# Redesigning a minibinder against the immunity protein Imm1

The target is the immunity protein Imm1 from Actinokineospora, and the binder is a small three-helix protein.

Target sequence: MGLLTEYFRAPGAGVVVSYLQRSDAASPVGEFDGVRAKGLEVLVVLGRLVAAASGASYRSGEHEAVWPTTPEPTDFPGDGDPWAEGPWVYEVGLAAHDALAGVADPGAVAARLVLAEELAGSSAAEWEPVVAELAGLARRARASGERLYCWMCV

Starting binder sequence: MKRLNRLPWPVIQFVIESVKDAKSREEMKEIAKRIYRSFLAEDFGLSEEEIEEDADEIVDYVWSR

Here is the predicted structure of the unmutated complex.
């Protein structure tokens, strides 16, 4: 799937926005504890992973945009609009965070994830490391009283 | 193009990136509609009519560039 996607933990949205302002929204991995998760977009694919992890149907609209700070366009944005090709950063909702932090068996979760028709053609073996890394990140965030964020860019 | 405000813009870009290598307008529209039905319709409460409209707008945008 075609978006660059990185998840990271941080103390809160204020810290994240401050970083994005001074870095010109550069990749957060390296500055923050984070993981590269290409293809696991927070608004489209993460809900499928959360459903696989929790064993229940889950669709999340709970993620909050923290970047760009300008209004989201209601039509095709012009070239140069901060929203056009990203980066976009969302705070991961607490329900999704809790589901990720609760993953005990990344292999089982990956196996359930690839049963979804929209993810046909990928394998559980390909997904398992990403699920494991993301679950570990979610646990570290919870242990530190931090939140999860997702940075995405075309 | 007010129809595209049904979805967050990064979701629209996800669809655009998924269809940009299609070989024809017809193929592009079918891929877009499949993504909408598979990933988006239930999560965002979209009807088949809304899917059809959004797919047409995405195809027009992508094919014109």

Every structure below, and every gain, loss or neutral result, is a computed estimate, not a laboratory measurement.

## E42Q

What does E42Q do to complex formation with the target? It is predicted to be disfavoured, by a plain margin, so the starting design remains the running best. Position 42 is on the binder's second helix, where E42 makes only slight contact with the target's R59. Q42 has no lasting contact at all. Elsewhere, Q13 loses a side-chain hydrogen bond to the backbone of the target's A84, and F14 no longer packs against V44. A likely reason is charge: glutamine is close to glutamate in size but has no negative charge to offer a nearby arginine.

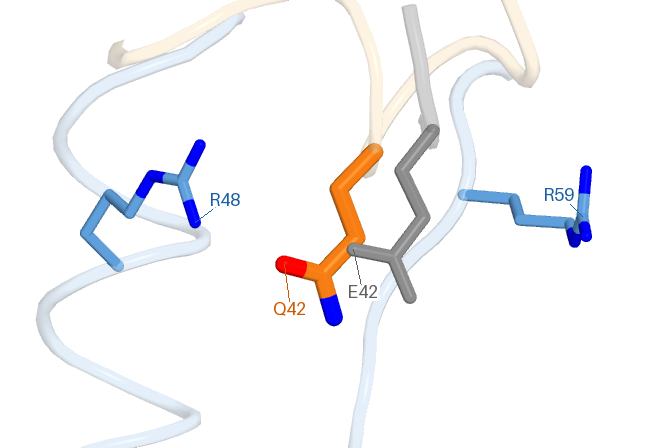
E42Q, with the old side chain in gray, the new one in orange and the target's R48 and R59 in blue. Dashes in these pictures mark polar contacts in a single prediction; the discussion ignores those that don't recur across predictions.

## M1N, L7F, F39N, Y61M

Does this group of mutations raise, lower or preserve binding? The prediction is that it lowers it, and by a lot. The binder's F39, on helix 2, starts out against the target's M1, V44, E118 and L119. N39 keeps V44 and hydrogen-bonds to R48 and E118, but loses the rest of that greasy contact. In the N-terminal loop, M1 gives up its packing on the target's F76 when it becomes asparagine, while F7 finds no lasting partner. M61, on helix 3, still packs on F76. D43 also loses its salt bridge with R48. Swapping oily side chains for polar ones at 1 and 39 probably hurts, though the group can't say which mutation matters most.

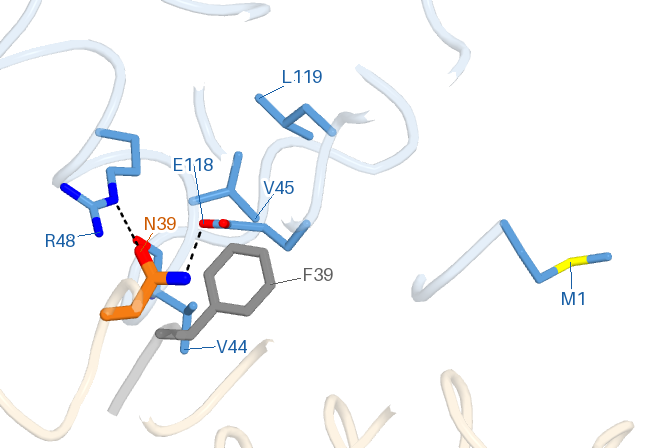
F39N beside the target's M1, V44, V45, R48, E118 and L119.

## S38R

Is the S38R variant a gain or a loss for binding? Seemingly a loss, and a large one in the predictions. S38 is on helix 2, packed on the target's E118, with its backbone hydrogen-bonded to R48. With arginine there, the model can't place the binder dependably, so there are no new contacts to interpret. Size is the simplest suspect: arginine is far longer than serine, and this spot lies close to the target's surface.

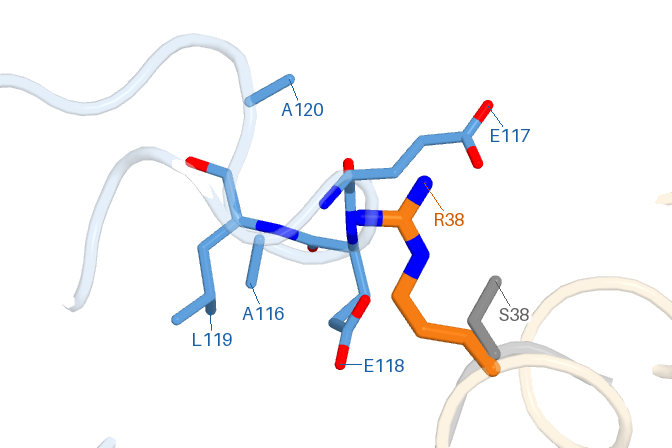
S38R, laid onto the earlier design's pose, near the target's A116, E117, E118, L119 and A120.

## L4V, W9Y, I16L, L40D

Would ordering this variant give a better binder than the running best? No, a much worse one is predicted. W9 opens helix 1 and is deeply involved with the target: it packs on E72, P73, F76, P77, W83 and W88, its backbone hydrogen-bonds to E72, and its side chain bonds to the backbone of W83 and A84. L4 packs on F76 from the loop, L40 packs on V44 from helix 2, and I16 only grazes F76. No trustworthy pose survives the four changes. The loss may owe something to tyrosine being smaller than tryptophan, or to aspartate bringing a charge to greasy V44; the group doesn't separate them.

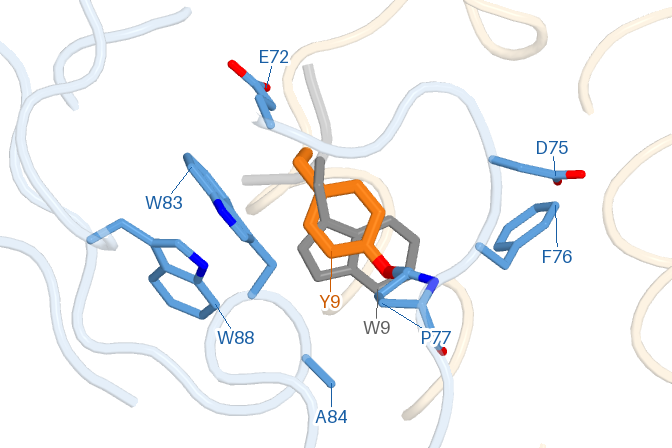
W9Y among the target's E72, D75, F76, P77, W83, A84 and W88.

## M1N, W9N, Q13I, E57V

Would this combination be a step backward? Yes, binding is predicted to worsen greatly. W9 is changed again, this time to a small polar residue. Q13, one turn further along helix 1, starts with its side chain bonded to the backbone of A84 and packed on W88 and V154. M1 packs on F76, and E57, on helix 3, scarcely reaches it. The predicted complex loses its definition, so what replaces these contacts is unknown. Asparagine lacks the broad aromatic surface that tryptophan lays on the target, which is a plausible cause but not an isolated one.

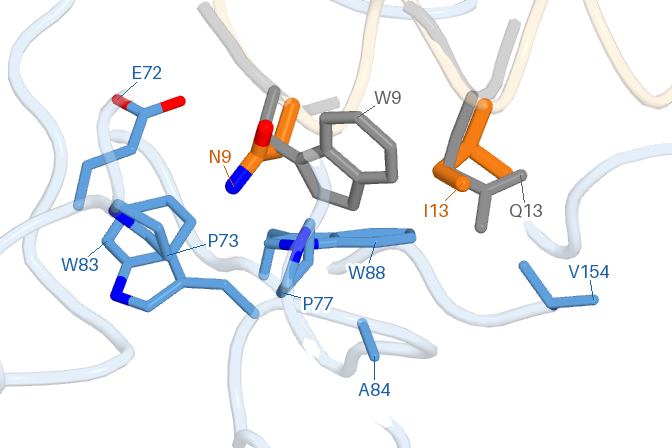
W9N and Q13I, with the target's E72, P73, P77, W83, A84, W88 and V154.

## P8Q

Can P8Q be regarded as beneficial for engaging the target? No, it is predicted to be strongly detrimental. P8 sits in the loop just before helix 1 and packs on the target's L43. That is a modest contact, yet changing this residue alone leaves the model without a convincing pose. Glutamine is polar and flexible where proline is greasy and rigid, so it probably suits L43 less well and may loosen the lead-in to the helix.

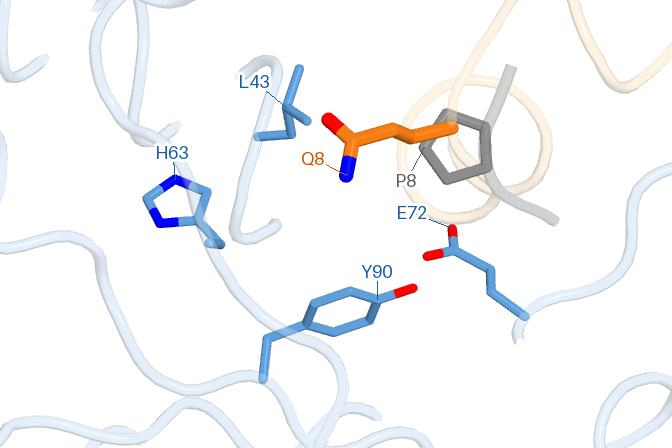
P8Q near the target's L43, H63, E72 and Y90.

## W9R, P10N, F14I, Y61S

How does this set affect complex formation? It is predicted to be heavily disfavoured. Three of the mutations fall on helix 1. W9 has the broad contacts already described, P10 packs on L43, W83, W88 and Y90, and F14 packs on the target's M1, L3, E41 and V44. Y61, on helix 3, packs on F76. The variant's placement is too uncertain to show what the new residues touch. Most of the set trades aromatic or greasy surface for polar groups, a likely handicap here, but no single mutation can take the blame.

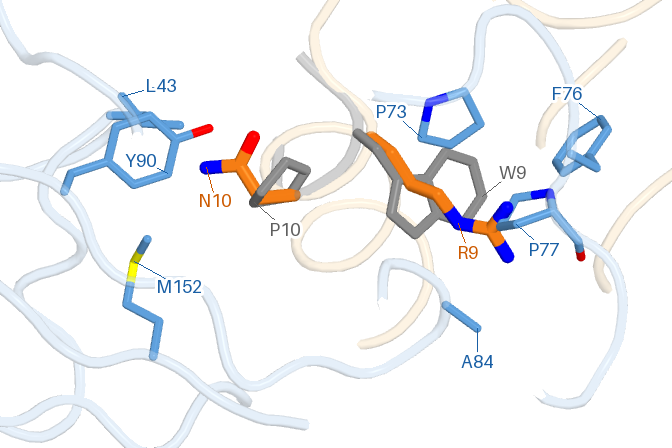
W9R and P10N, laid onto the earlier design's pose, near the target's L43, P73, F76, P77, A84, Y90 and M152.

## L7H, S38H, F39N, Y61L

Does this variant raise, lower or preserve binding? It lowers it substantially, according to the predictions. S38 and F39 are neighbours on helix 2, facing R48, E118 and, for F39, the target's M1, V44 and L119. L7 has only a slight brush with E72, and Y61 packs on F76. Again there is no reliable pose to read. Histidine is much bulkier than serine, and asparagine is a poor replacement for phenylalanine beside V44 and L119. Either could contribute.

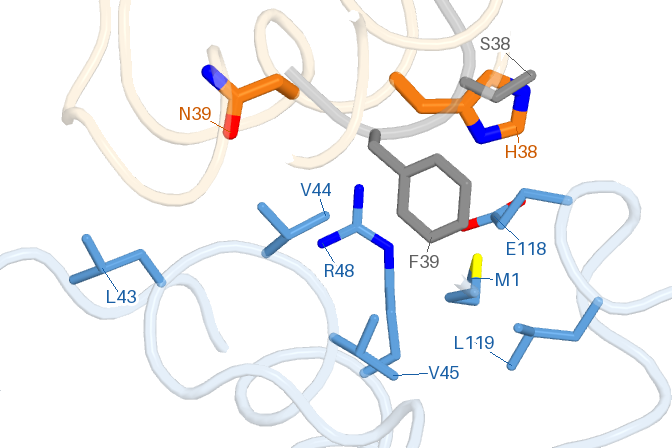
S38H and F39N, laid onto the earlier design's pose, near the target's M1, L43, V44, V45, R48, E118 and L119.

## D43N

Would you call D43N a gain or a loss? Seemingly a loss, of plain size, in the computed ranking. D43 is on helix 2 and forms a salt bridge with the target's R48. N43 can't, and packs on V44 instead. The neighbouring E42 takes over the salt bridge, while I16 gains F76 and F44 gains V44. Against that, Q13 loses its bond to A84, F14 loses V44, and the backbone bond from S38 to R48 disappears. The region probably benefits from both acids, so one standing in for the other isn't enough.

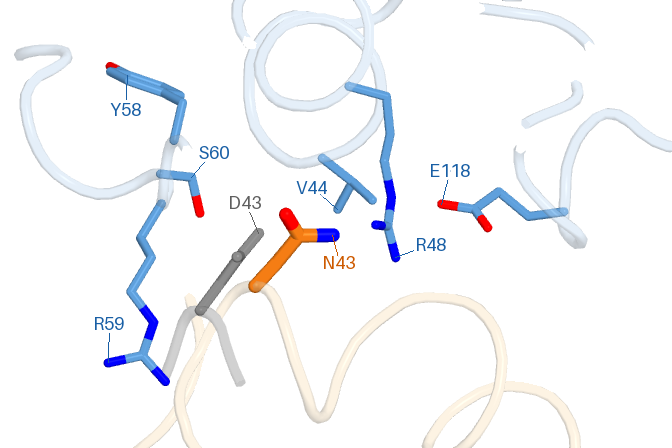
D43N near the target's V44, R48, Y58, R59, S60 and E118.

## F14K, E17F, S38R, E42W

Would ordering this variant improve on the running best? No, a plainly worse binder is predicted. This time the new contacts can be read. K14 forms a salt bridge with the target's E41, F17 packs on M1 and V154, the side chain of R38 bonds to the backbone of E117, and the backbone of W42 bonds to R59. But F14's packing on M1, L3 and V44 is gone, and F39 loses both V44 and its backbone bond to R48. The new polar links apparently don't repay the lost greasy contact, though the four changes can't be untangled.

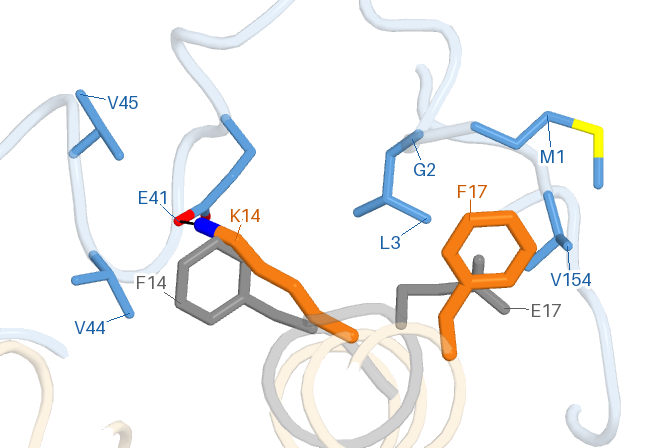
F14K and E17F near the target's M1, G2, L3, E41, V44, V45 and V154.

## L7E, F39E, D43N, R65I

Would this be a step backward for the binder? Yes, binding is predicted to worsen severely. F39 and D43 lie on helix 2, with F39 on a largely greasy patch and D43 paired with R48. At the C-terminus, R65 has a salt bridge with the target's D79, which isoleucine can't form. L7 makes only slight contact with E72. The model finds no firm pose. Placing a charge at 39, among V44 and L119, is a reasonable suspect, alongside the two lost charge pairs.

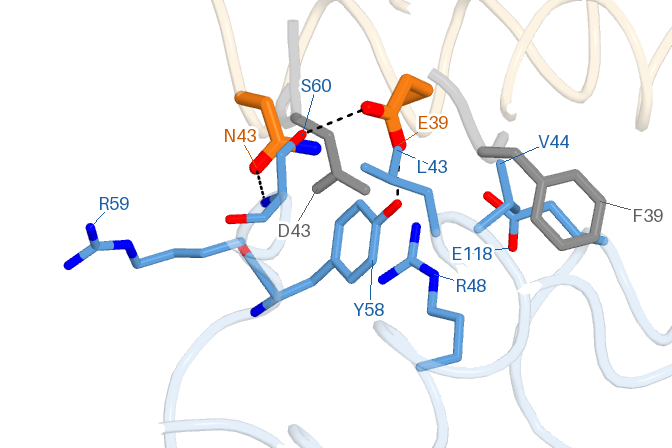
F39E and D43N near the target's L43, V44, R48, Y58, R59, S60 and E118.

## P10G

Is P10G beneficial for engaging the target? No, it is predicted to be highly detrimental, and here the mutation stands alone. P10 sits in the first turn of helix 1, packed on L43, W83, W88 and Y90. Glycine has no side chain to fill that space, and it is far more flexible than proline. The predicted pose becomes unreliable, which fits the loss of a small but well-used greasy surface.

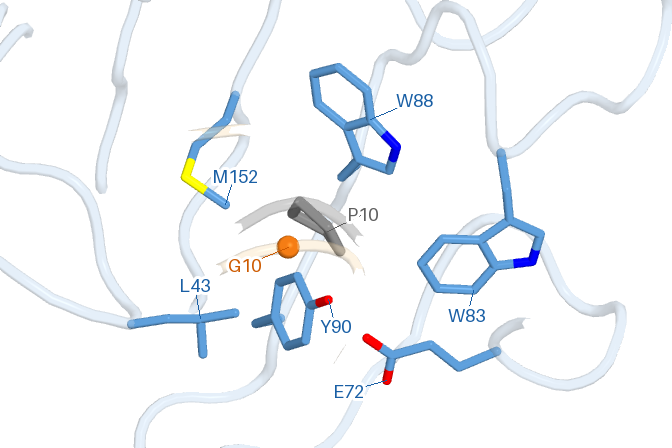
P10G near the target's L43, E72, W83, W88, Y90 and M152.

## S38N

What happens to complex formation with S38N? It is predicted to be disfavoured, by a plain margin. N38 keeps the backbone hydrogen bond to R48 but no longer packs on E118. Q13 loses its bond to A84, F14 loses V44, and F39 loses L119. Asparagine is bulkier than serine and may sit less easily here, but the contacts don't fully settle why.

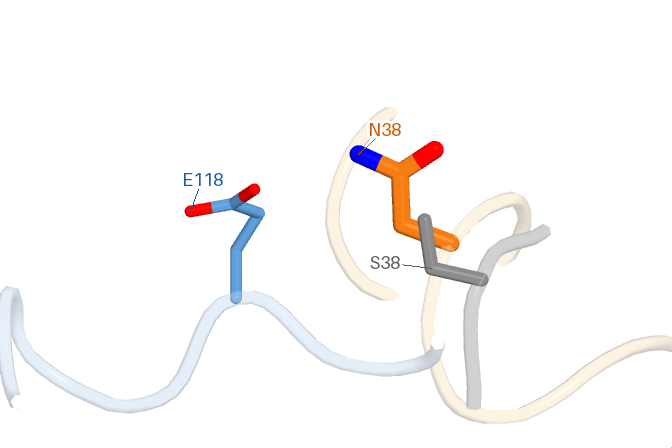
S38N beside the target's E118.

## F14Y

Does F14Y raise, lower or preserve binding? It is predicted to raise it, by a plain margin, and Y14 is carried forward into the running best. On helix 1, Y14 still packs on the target's L3, E41 and V44, and it exchanges M1 for G2. F39 gains contact with R48, while Q13 loses its bond to A84 and S38 loses its packing on E118. Tyrosine keeps the aromatic ring and adds a hydroxyl, which probably suits a site that is part greasy and part polar.

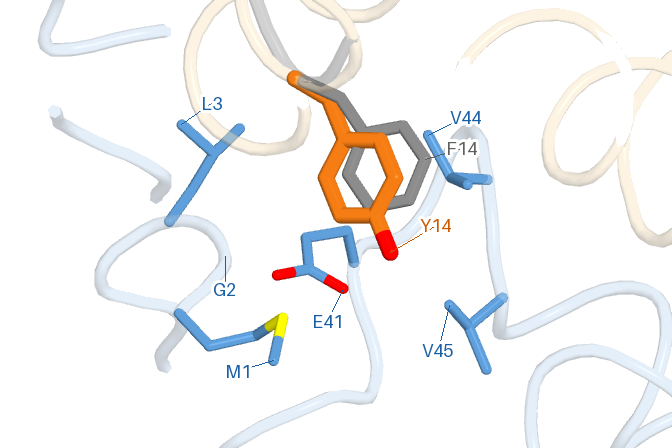
F14Y near the target's M1, G2, L3, E41, V44 and V45.

## S38T, F39L, E57K, R65Q

Is this variant, built on Y14, a gain or a loss? Seemingly a gain, plain in size and again only predicted, so all four mutations join the running best. On helix 2, T38 packs on E118, where S38 had been making only slight contact. L39 keeps V44 and L119 but drops V45, R48 and E118. K57 merely grazes F76, as E57 did, and position 65 has no steady contact before or after. Nearby, E42 forms a salt bridge with R48, D43 packs on R59, and I16 packs on F76. Leucine is smaller than phenylalanine but still greasy, which may let the helix settle; the group leaves the credit shared.

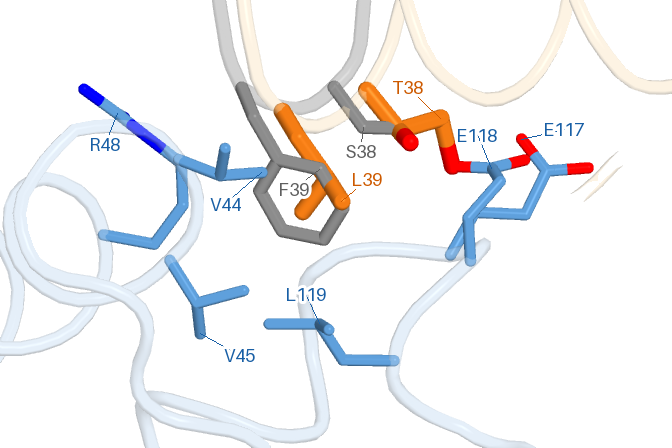
S38T and F39L near the target's V44, V45, R48, E117, E118 and L119.

## P10M

Would ordering P10M give a better binder than this running best? No, a far worse one is predicted. M10 still packs on L43 and Y90, adds M152, and its backbone bonds to E72. However, it loses W83 and W88. W9's side chain loses its bond to the backbone of A84, Q13 loses V154, and Y14 loses L3, with only I12's new packing on F76 in return. Methionine is greasy enough, so the trouble more likely lies in its longer, more flexible shape.

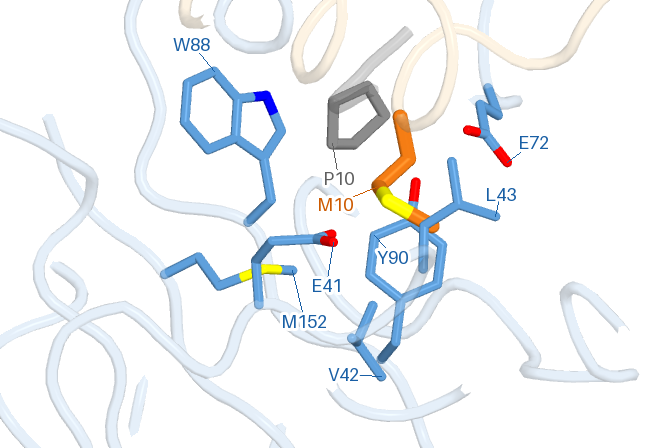
P10M near the target's E41, V42, L43, E72, W88, Y90 and M152.

## The best design

The overall best is the variant carrying F14Y, S38T, F39L, E57K and R65Q, predicted to be far better than the starting design.

Final binder sequence: MKRLNRLPWPVIQYVIESVKDAKSREEMKEIAKRIYRTLLAEDFGLSEEEIEEDADKIVDYVWSQ

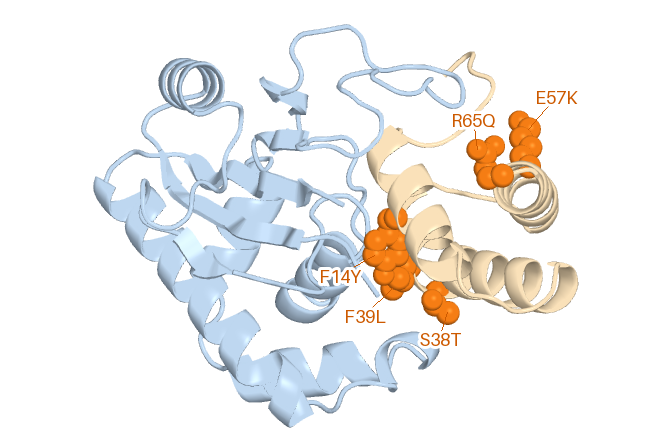
The whole final complex, with the target in pale blue, the binder in pale orange and the side chains that differ from the start as orange spheres.

## What this target wants from a binder

The predictions favor a greasy, well-shaped start to helix 1. Proline at 8 and 10 looks hard to replace: P8Q, P10G and P10M each fail badly alone. Tryptophan at 9 has the richest contacts, and every variant that replaces it does poorly, though always alongside other changes. Position 14 favors an aromatic, with tyrosine ahead of phenylalanine; lysine and isoleucine appear only in losing groups.

On helix 2, position 38 favors a small hydroxyl-bearing residue, serine or threonine. Arginine and asparagine each lose there alone. Position 39 seems to want a greasy side chain, since leucine appears in a winning group and asparagine and glutamate only in losing ones. Acids at 42 and 43 suit the target's R48 and R59, and neutralizing either one costs binding in the predictions.

What to avoid, then, is polar or flexible replacements at the prolines, bulk at 38, and charge on the greasy patch around V44. Single hydrogen bonds deserve less weight: Q13's bond to A84 vanishes in several losing variants, but also in the winning F14Y.